Engineer: The target is a thioredoxin domain-containing protein, and the surface the binder covers is mostly greasy: a stretch of loops with a short piece of helix beside it. The binder is a 67-residue minibinder that lays two helices across it.
Target sequence: MKYLVTTLLFLLSTASTTIPNLEERPNLCNDDICVIQFNAGFNAANEVKWLNNLTDCSTATVDIMEDPSLPQDYKIVVVPTILILEDGAEVARFQANIMMSMEATQQEVQESIDEIIMSKF
Starting design: MSEEEIRRKLKAILREQVDVLERLKRDGKEGAVAVLLPMIAVVKSELDPNDPEVQALERRVEAILNS

Backbone model:
Amino acid sequence: MKYLVTTLLFLLSTASTTIPNLEERPNLCNDDICVIQFNAGFNAANEVKWLNNLTDCSTATVDIMEDPSLPQDYKIVVVPTILILEDGAEVARFQANIMMSMEATQQEVQESIDEIIMSKF
Amino acid sequence: MSEEEIRRKLKAILREQVDVLERLKRDGKEGAVAVLLPMIAVVKSELDPNDPEVQALERRVEAILNS
């Protein structure tokens, strides 16, 4: 349904994209660039293991069944999903395939982080 | 992977999701139920809506939500 996209997210004003549930978790994202893996206990075997190897960012893993408000705010519908947030605003998303396995690599995610950082200057 | 193997695996995923949904509902975890429902819908959308196993799982979901 192409006309459902008329409920556009206005990402240009990053201040208006601050997610209230993220602000209630001050230890989750301690840097301007924050990378969150959303996964679930039933999919633990497919958890991305290289998340903490990423540089120039905070990293965290959220269990969508234990902390359901945050996945609802970001509309997580497949796990694992990796979000890159800049000051709480989603700027990139990497979703697992329908079999719940992540196809994106550490390098692809790091290149996205690096591009975001370079675009600030 | 063949289309039939993919379909078989997606049905297994859907069954597992519905089993988890039942446990979450029984345990009163309504927030997690709300997160899991759209995930179930995504997997179901890849399957044949006329498949009797899919239809049985759909009825199971409705029964769980009305419990």

Analyst: On the target, the loop residues are F42, I64, M65, I76 to V79 and I98 to M100, and the helical ones are P68, P71 and Q72. Nearly all are hydrophobic, and Q72 is the polar exception. The binder's helix 1 brings I6, K9, L10 and I13 to the I98-M100 stretch and V20 to F42. Its helix 2 sets A32, V35, L36 and M39 over F42, I64, M65, P68, Q72, V77 and V79, with E46 against I98. Every pose and every verdict here is a model's computed view of the interface, not a lab measurement.

Engineer: Start with E46->L. E46 sits late in the binder's helix 2 and packs against the target's I98. Does the swap leave predicted binding unchanged?

Analyst: No, predicted binding goes down. L46 still packs on I98, and the binder's Q17 and M39 pick up F42 and I76, but I13 loses M99. Leucine gives up glutamate's negative charge, which may matter, though the contacts show no partner for it. The starting design remains the current lead.

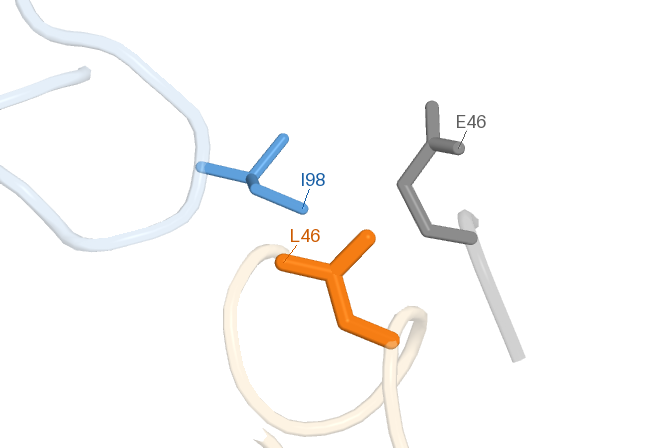
Close-up of E46->L, with the old side chain in gray, the new one in orange and the target's I98 in blue. Each close-up shows one of several predicted models, with close polar atoms joined by dashes; only those that persist from model to model count as bonds in the text.

Engineer: Next door is S45, also in helix 2, with no steady contact to the target. Should I expect S45->A to leave predicted binding intact, or change it?

Analyst: Leave it intact, or very nearly so. A45 has no steady target contact either. Trading a small polar side chain for a small nonpolar one probably counts for little where neither meets the target. The lead is unchanged.

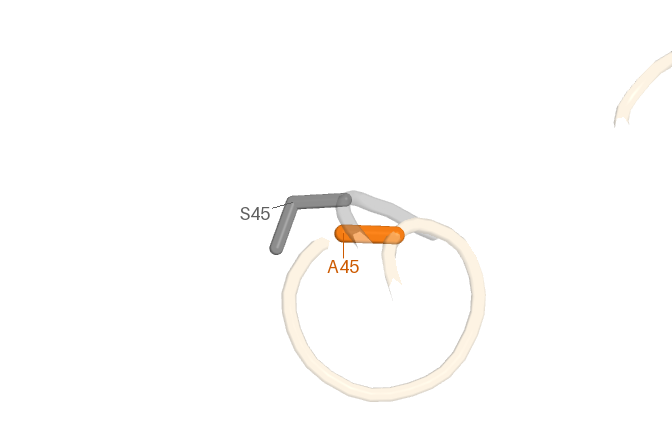
Close-up of S45->A, where no target residue is close enough to be drawn.

Engineer: Back to position 46, this time E46->K, which reverses the charge on a residue that packs on I98. Is it correct to say that this mutant outperforms the current lead in predicted binding?

Analyst: Incorrect; it is predicted to underperform. K46 keeps the packing on I98, so lost contact doesn't explain the drop. Lysine and leucine both remove the negative charge, so the model may favor an acid here, but that is only an inference. The starting design still leads.

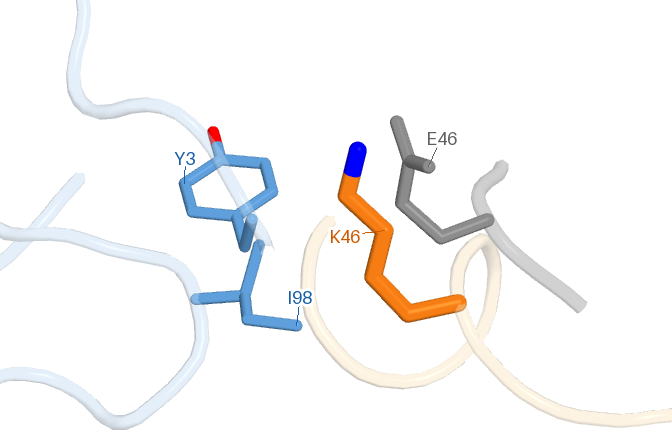
Close-up of E46->K, with the target's Y3 and I98 drawn.

Engineer: Now L36->M, in the middle of helix 2. L36 packs on the target's F42 and M65. Would this mutant be predicted to bind better or worse than the current lead?

Analyst: Better than the current lead. M36 holds the same two residues, F42 and M65, and the binder's L24 now packs on M65 as well. Methionine is as greasy as leucine but longer and more flexible, which may suit this patch. L36->M is carried forward, and the design containing it becomes the current lead.

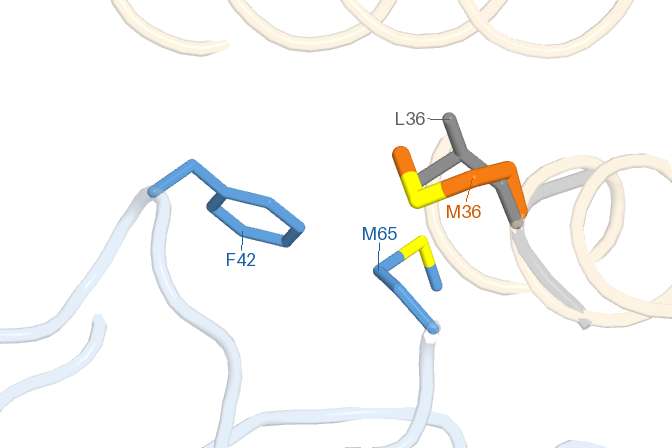
Close-up of L36->M, with the target's F42 and M65 drawn.

Engineer: One residue back is V35, which in this lead packs on I64, M65, P68, P71 and Q72. What's the likely effect of V35->Y?

Analyst: Likely a loss in predicted binding, and a large one. The model no longer settles on a trustworthy placement for Y35, so there are no new contacts to read. Tyrosine is much bulkier than valine, and a spot already touching five target residues may lack room for it. The swap is dropped.

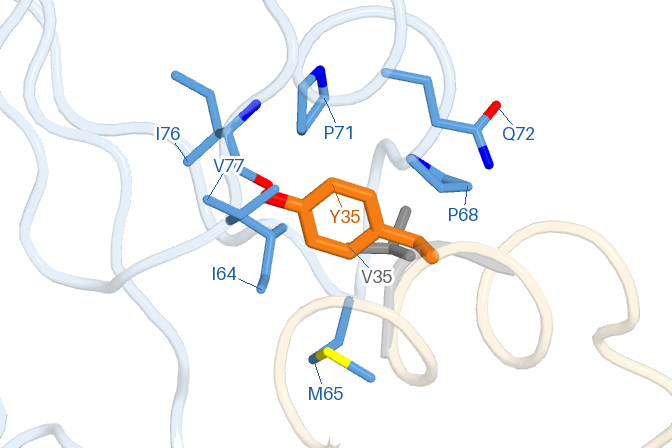
Close-up of V35->Y, with the target's I64, M65, P68, P71, Q72, I76 and V77 drawn.

Engineer: A32 is near the start of helix 2 and packs on M65. Does A32->M leave predicted binding unchanged?

Analyst: No, predicted binding goes down, by a wide margin. M32 itself touches more of the target: I64, M65 and P68. But the binder's V35 loses I64 and M65. The larger side chain seems to take over ground that V35 was using, so extra contact at one position isn't a net gain. L36->M remains the only swap in the lead.

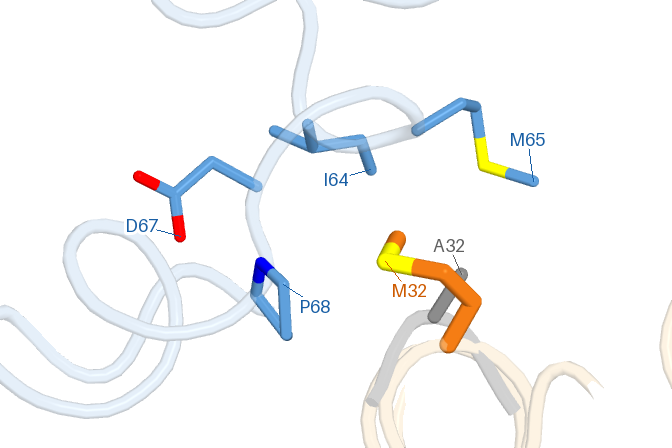
Close-up of A32->M, with the target's I64, M65, D67 and P68 drawn.

Engineer: Over to helix 1. I6, near the binder's start, makes only light contact with M99 in the current lead. Should I expect I6->R to leave predicted binding intact, or change it?

Analyst: Change it, for the better. R6 still touches the target only lightly, at I98 and M99, so the contacts explain little of the gain. A charged side chain may simply be more at ease than isoleucine at a loosely packed position. I6->R is kept, and the lead now carries I6->R/L36->M.

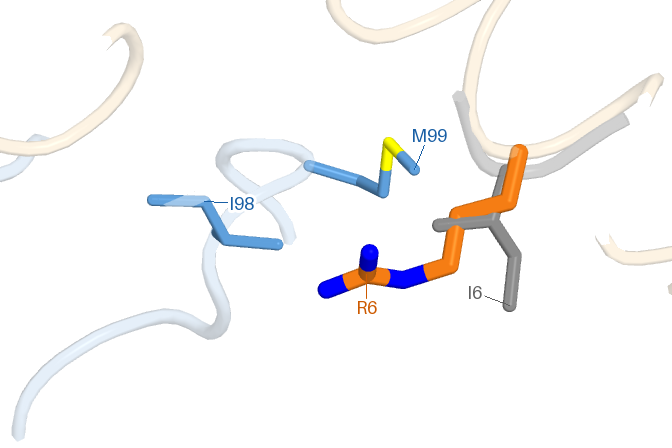
Close-up of I6->R, with the target's I98 and M99 drawn.

Engineer: K29 lies in the loop between the binder's helices and just reaches the target's E66. Is it correct to say that K29->R outperforms the current lead in predicted binding?

Analyst: Incorrect; predicted performance is about on par. The R29 side chain forms a hydrogen bond to the backbone of M65, yet that brings no clear benefit. Both residues carry a positive charge, which may be why the exchange is tolerated. The lead stays as it was.

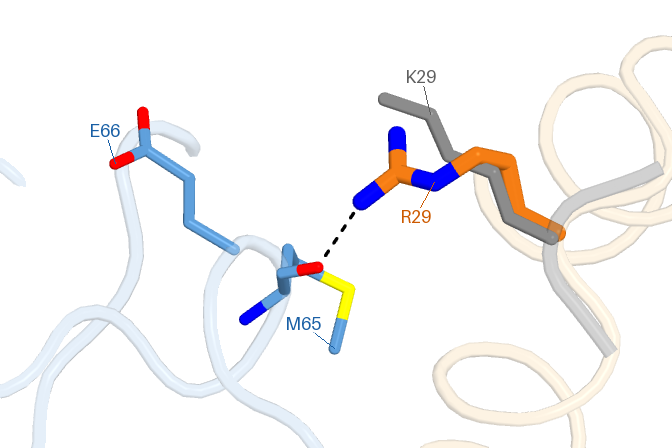
Close-up of K29->R, with the target's M65 and E66 drawn.

Engineer: V35 again, now cut down rather than built up: V35->G. The valine packs on I64, M65, P68, P71 and Q72. Would this mutant be predicted to bind better or worse than the current lead?

Analyst: Worse than the current lead, by a large margin. G35 keeps only a faint touch on Q72, and the binder's M39 loses V78. Glycine has no side chain to fill the space, so the likely cost is the hydrophobic packing valine supplied. V35 stays.

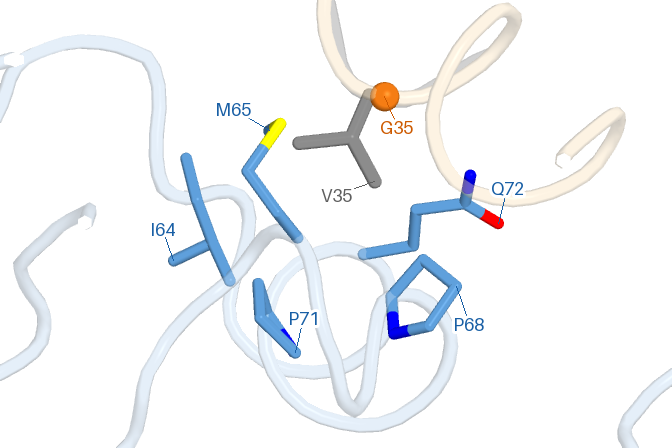
Close-up of V35->G, with the target's I64, M65, P68, P71 and Q72 drawn.

Engineer: K9 in helix 1 packs on M99, presumably through the greasy part of its side chain. What's the likely effect of K9->Y?

Analyst: Likely a loss in predicted binding, again a large one. Y9 gives up M99 and only grazes Q95, A96 and I98. Tyrosine is bulky and rigid where lysine is slender and flexible, which may be why it fails to keep the M99 contact. The lead keeps K9.

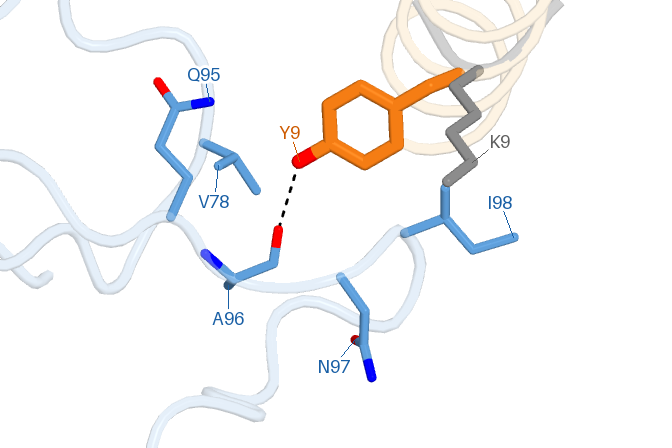
Close-up of K9->Y, with the old binder laid onto the new pose and the target's V78, Q95, A96, N97 and I98 drawn.

Engineer: A gentler change at V35, then: V35->L, greasy for greasy, at the residue that packs on I64, M65, P68, P71 and Q72. Does it leave predicted binding unchanged?

Analyst: No, predicted binding goes down, and far down. L35 holds I64, M65, P68 and P71 but loses Q72, and M39 loses V78. Leucine is only slightly larger than valine, so the model appears sensitive to size here: tyrosine, glycine and leucine all fare much worse. The lead is unchanged.

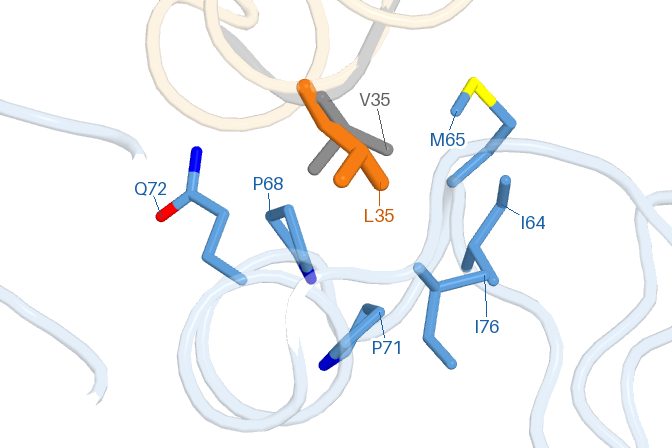
Close-up of V35->L, with the old binder laid onto the new pose and the target's I64, M65, P68, P71, Q72 and I76 drawn.

Engineer: I13 in helix 1 packs on M99. I13->L keeps the same atoms in a different branching pattern. Should I expect it to leave predicted binding intact, or change it?

Analyst: Change it, for the worse. L13 reaches I98, M99 and M100, but only lightly, in place of firm packing on M99. Hydrophobicity is much the same, so the difference is probably one of side-chain shape. I13 stays in the lead.

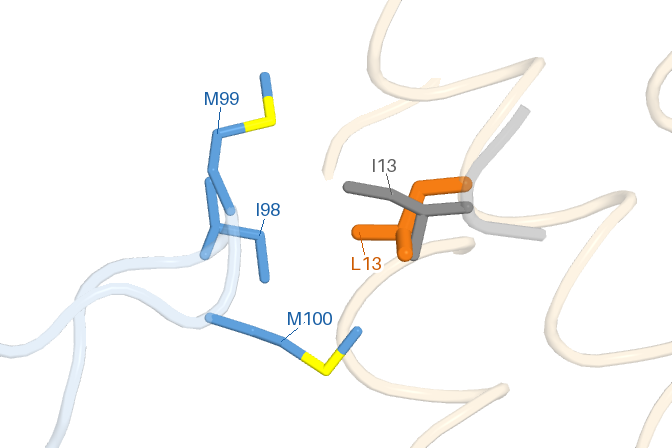
Close-up of I13->L, with the target's I98, M99 and M100 drawn.

Engineer: Back to the loop, with K29->Y. The lysine makes slight contact with E66. Is it correct to say that this mutant outperforms the current lead in predicted binding?

Analyst: Incorrect; it is predicted to underperform badly. Y29 has no steady target contact, and M39 loses V78. Those small changes don't fully account for so large a drop. Tyrosine lacks the positive charge that lysine and arginine share, which may matter beside the acidic E66. K29 is retained.

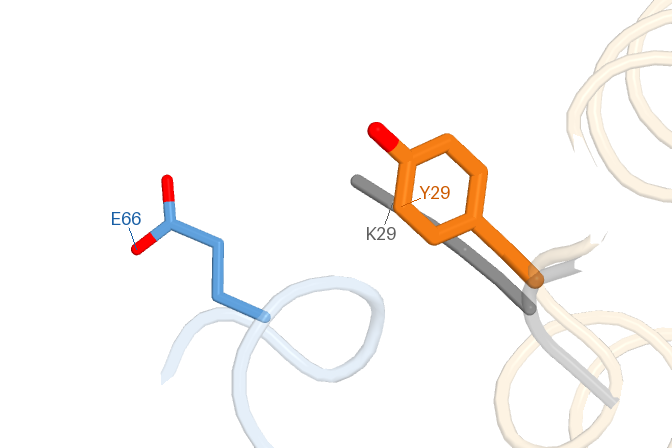
Close-up of K29->Y, with the target's E66 drawn.

Engineer: P38 is a proline within helix 2 that lightly touches V77. Would P38->V be predicted to bind better or worse than the current lead?

Analyst: Neither; about the same. V38 packs more firmly on V77, while the neighboring M39 loses V77 and gains F42. One hydrophobic contact seems to be traded for another, which would fit a flat result. The lead keeps P38.

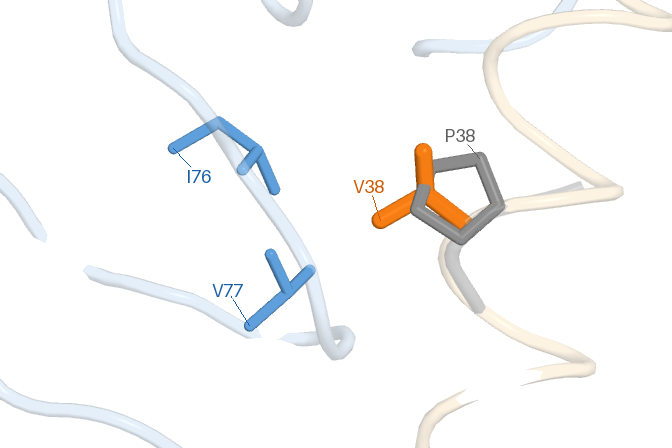
Close-up of P38->V, with the target's I76 and V77 drawn.

Engineer: At A32, which packs on M65, what's the likely effect of a polar ring, A32->H?

Analyst: Likely a loss in predicted binding, and a large one. The H32 side chain hydrogen-bonds to the backbone of M65 and packs on M65 and P68. Meanwhile V35 loses M65 and M39 loses V78. As with methionine, a bigger side chain gains contacts of its own while its neighbors lose theirs, so size is the likelier problem. A32 stays.

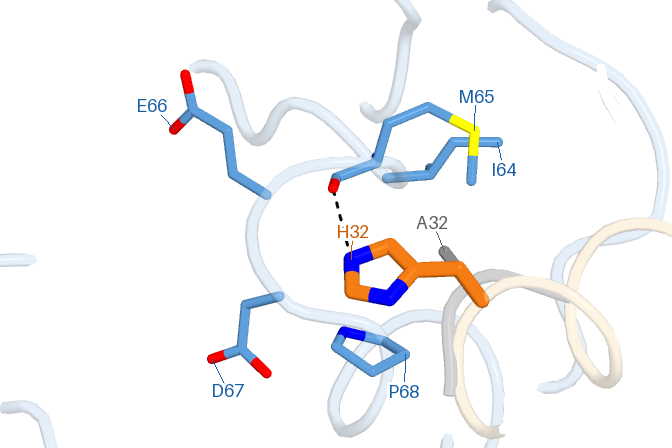
Close-up of A32->H, with the target's I64, M65, E66, D67 and P68 drawn.

Engineer: Further along helix 2, V42 packs on V77. Does V42->W leave predicted binding unchanged?

Analyst: No, predicted binding goes down. W42 leaves V77 and packs on V78, N97 and I98 instead. That is more contact, not less, so the list alone doesn't explain the loss. Tryptophan's much greater bulk may disturb the fit. The lead still carries I6->R/L36->M.

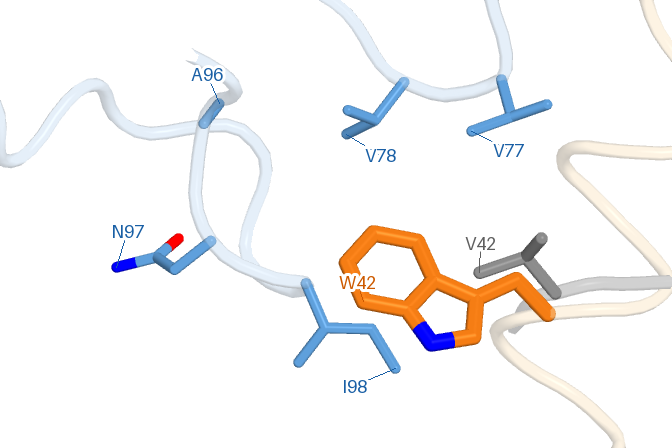
Close-up of V42->W, with the target's V77, V78, A96, N97 and I98 drawn.

Engineer: Q17 is in helix 1 and has no steady contact with the target in the current lead. Should I expect Q17->F to leave predicted binding intact, or change it?

Analyst: Change it, for the better. F17 packs on F42 and M100, although M39 loses V78. A large aromatic side chain likely suits this greasy ground better than polar glutamine. Q17->F is carried forward, so the lead is now I6->R/Q17->F/L36->M.

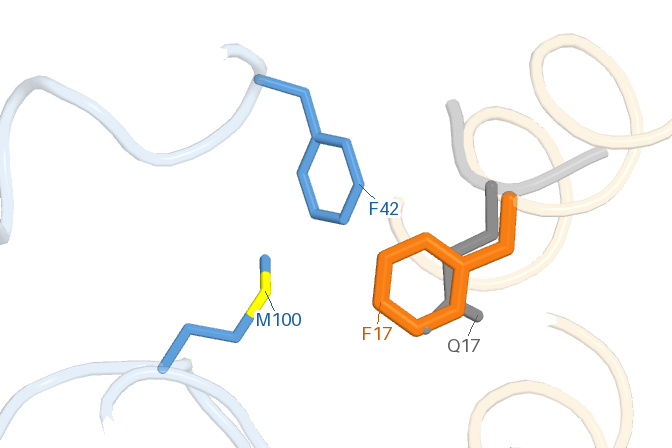
Close-up of Q17->F, with the target's F42 and M100 drawn.

Engineer: L10, also in helix 1, packs on I98 and M99. Is it correct to say that L10->W outperforms the current lead in predicted binding?

Analyst: Incorrect; it is predicted to underperform by a wide margin. W10 keeps I98 but loses M99, and I13 loses M99 too. Tryptophan is probably too bulky for a place that leucine fills well. L10 is kept.

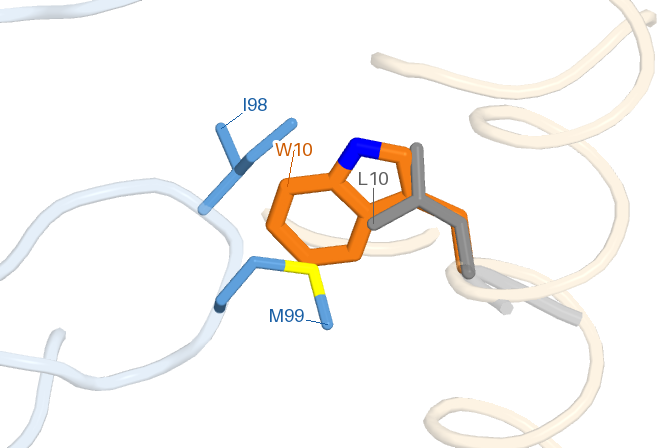
Close-up of L10->W, with the target's I98 and M99 drawn.

Engineer: And M39->K, in the middle of helix 2, where the methionine packs on I64, V77 and V79. Would this mutant be predicted to bind better or worse than the current lead?

Analyst: Worse than the current lead, by a large margin. The model gives no reliable placement for K39, so its contacts can't be read. Putting a positive charge among isoleucine and valines is the likely trouble. The lead keeps M39.

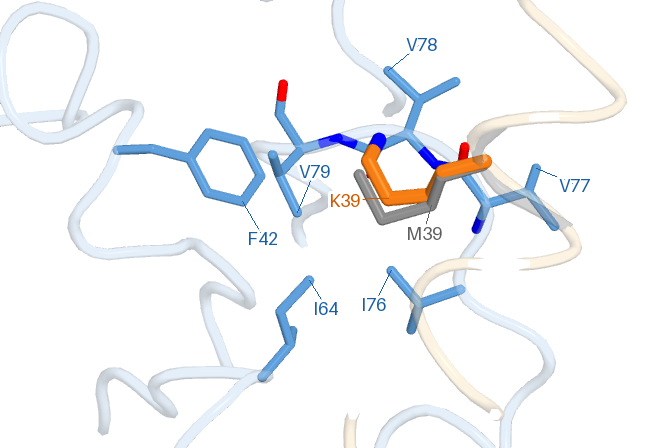
Close-up of M39->K, with the mutant laid onto the earlier design's pose and the target's F42, I64, I76, V77, V78 and V79 drawn.

Engineer: So which design stands at the end, and how does it compare with the start?

Analyst: The best is the one with I6->R/Q17->F/L36->M. It is predicted to bind far better than the starting design, with a confidently modelled interface.
Final design: MSEEERRRKLKAILREFVDVLERLKRDGKEGAVAVMLPMIAVVKSELDPNDPEVQALERRVEAILNS

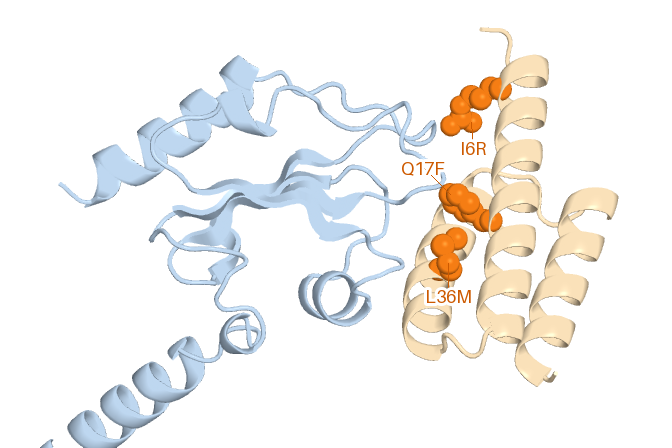
The whole final complex, with the target in pale blue, the binder in pale orange and the side chains that differ from the start as orange spheres.

Engineer: What does this target want from a binder, then?

Analyst: The predictions favor close-fitting hydrophobic side chains in the center. V35 is the most thoroughly tested: it meets I64, M65, P68, P71 and Q72, and smaller or larger replacements all cost a lot. Beside it, position 32 wants something as small as alanine, since methionine and histidine both appear to crowd V35. Position 36 favors methionine against F42 and M65, and M39 should stay uncharged over I64, V77 and V79.

On helix 1, the predictions favor leucine at 10 and isoleucine at 13 against the I98-M100 stretch, a flexible lysine at 9 on M99, and phenylalanine at 17 to cover F42 and M100. Arginine at 6 helps for reasons the contacts barely show.

At the edges, glutamate at 46 does better than leucine or lysine, perhaps for its charge. Position 29 accepts lysine or arginine but not tyrosine. Positions 38 and 45 tolerate the one swap tried at each. What to avoid is bulk where the fit is already close: tryptophan at 10 or 42, tyrosine at 9 or 35. New contacts alone are a poor guide, because several losing mutants gain some. The clearest aromatic gain is at 17, where the old side chain had no steady contact to lose.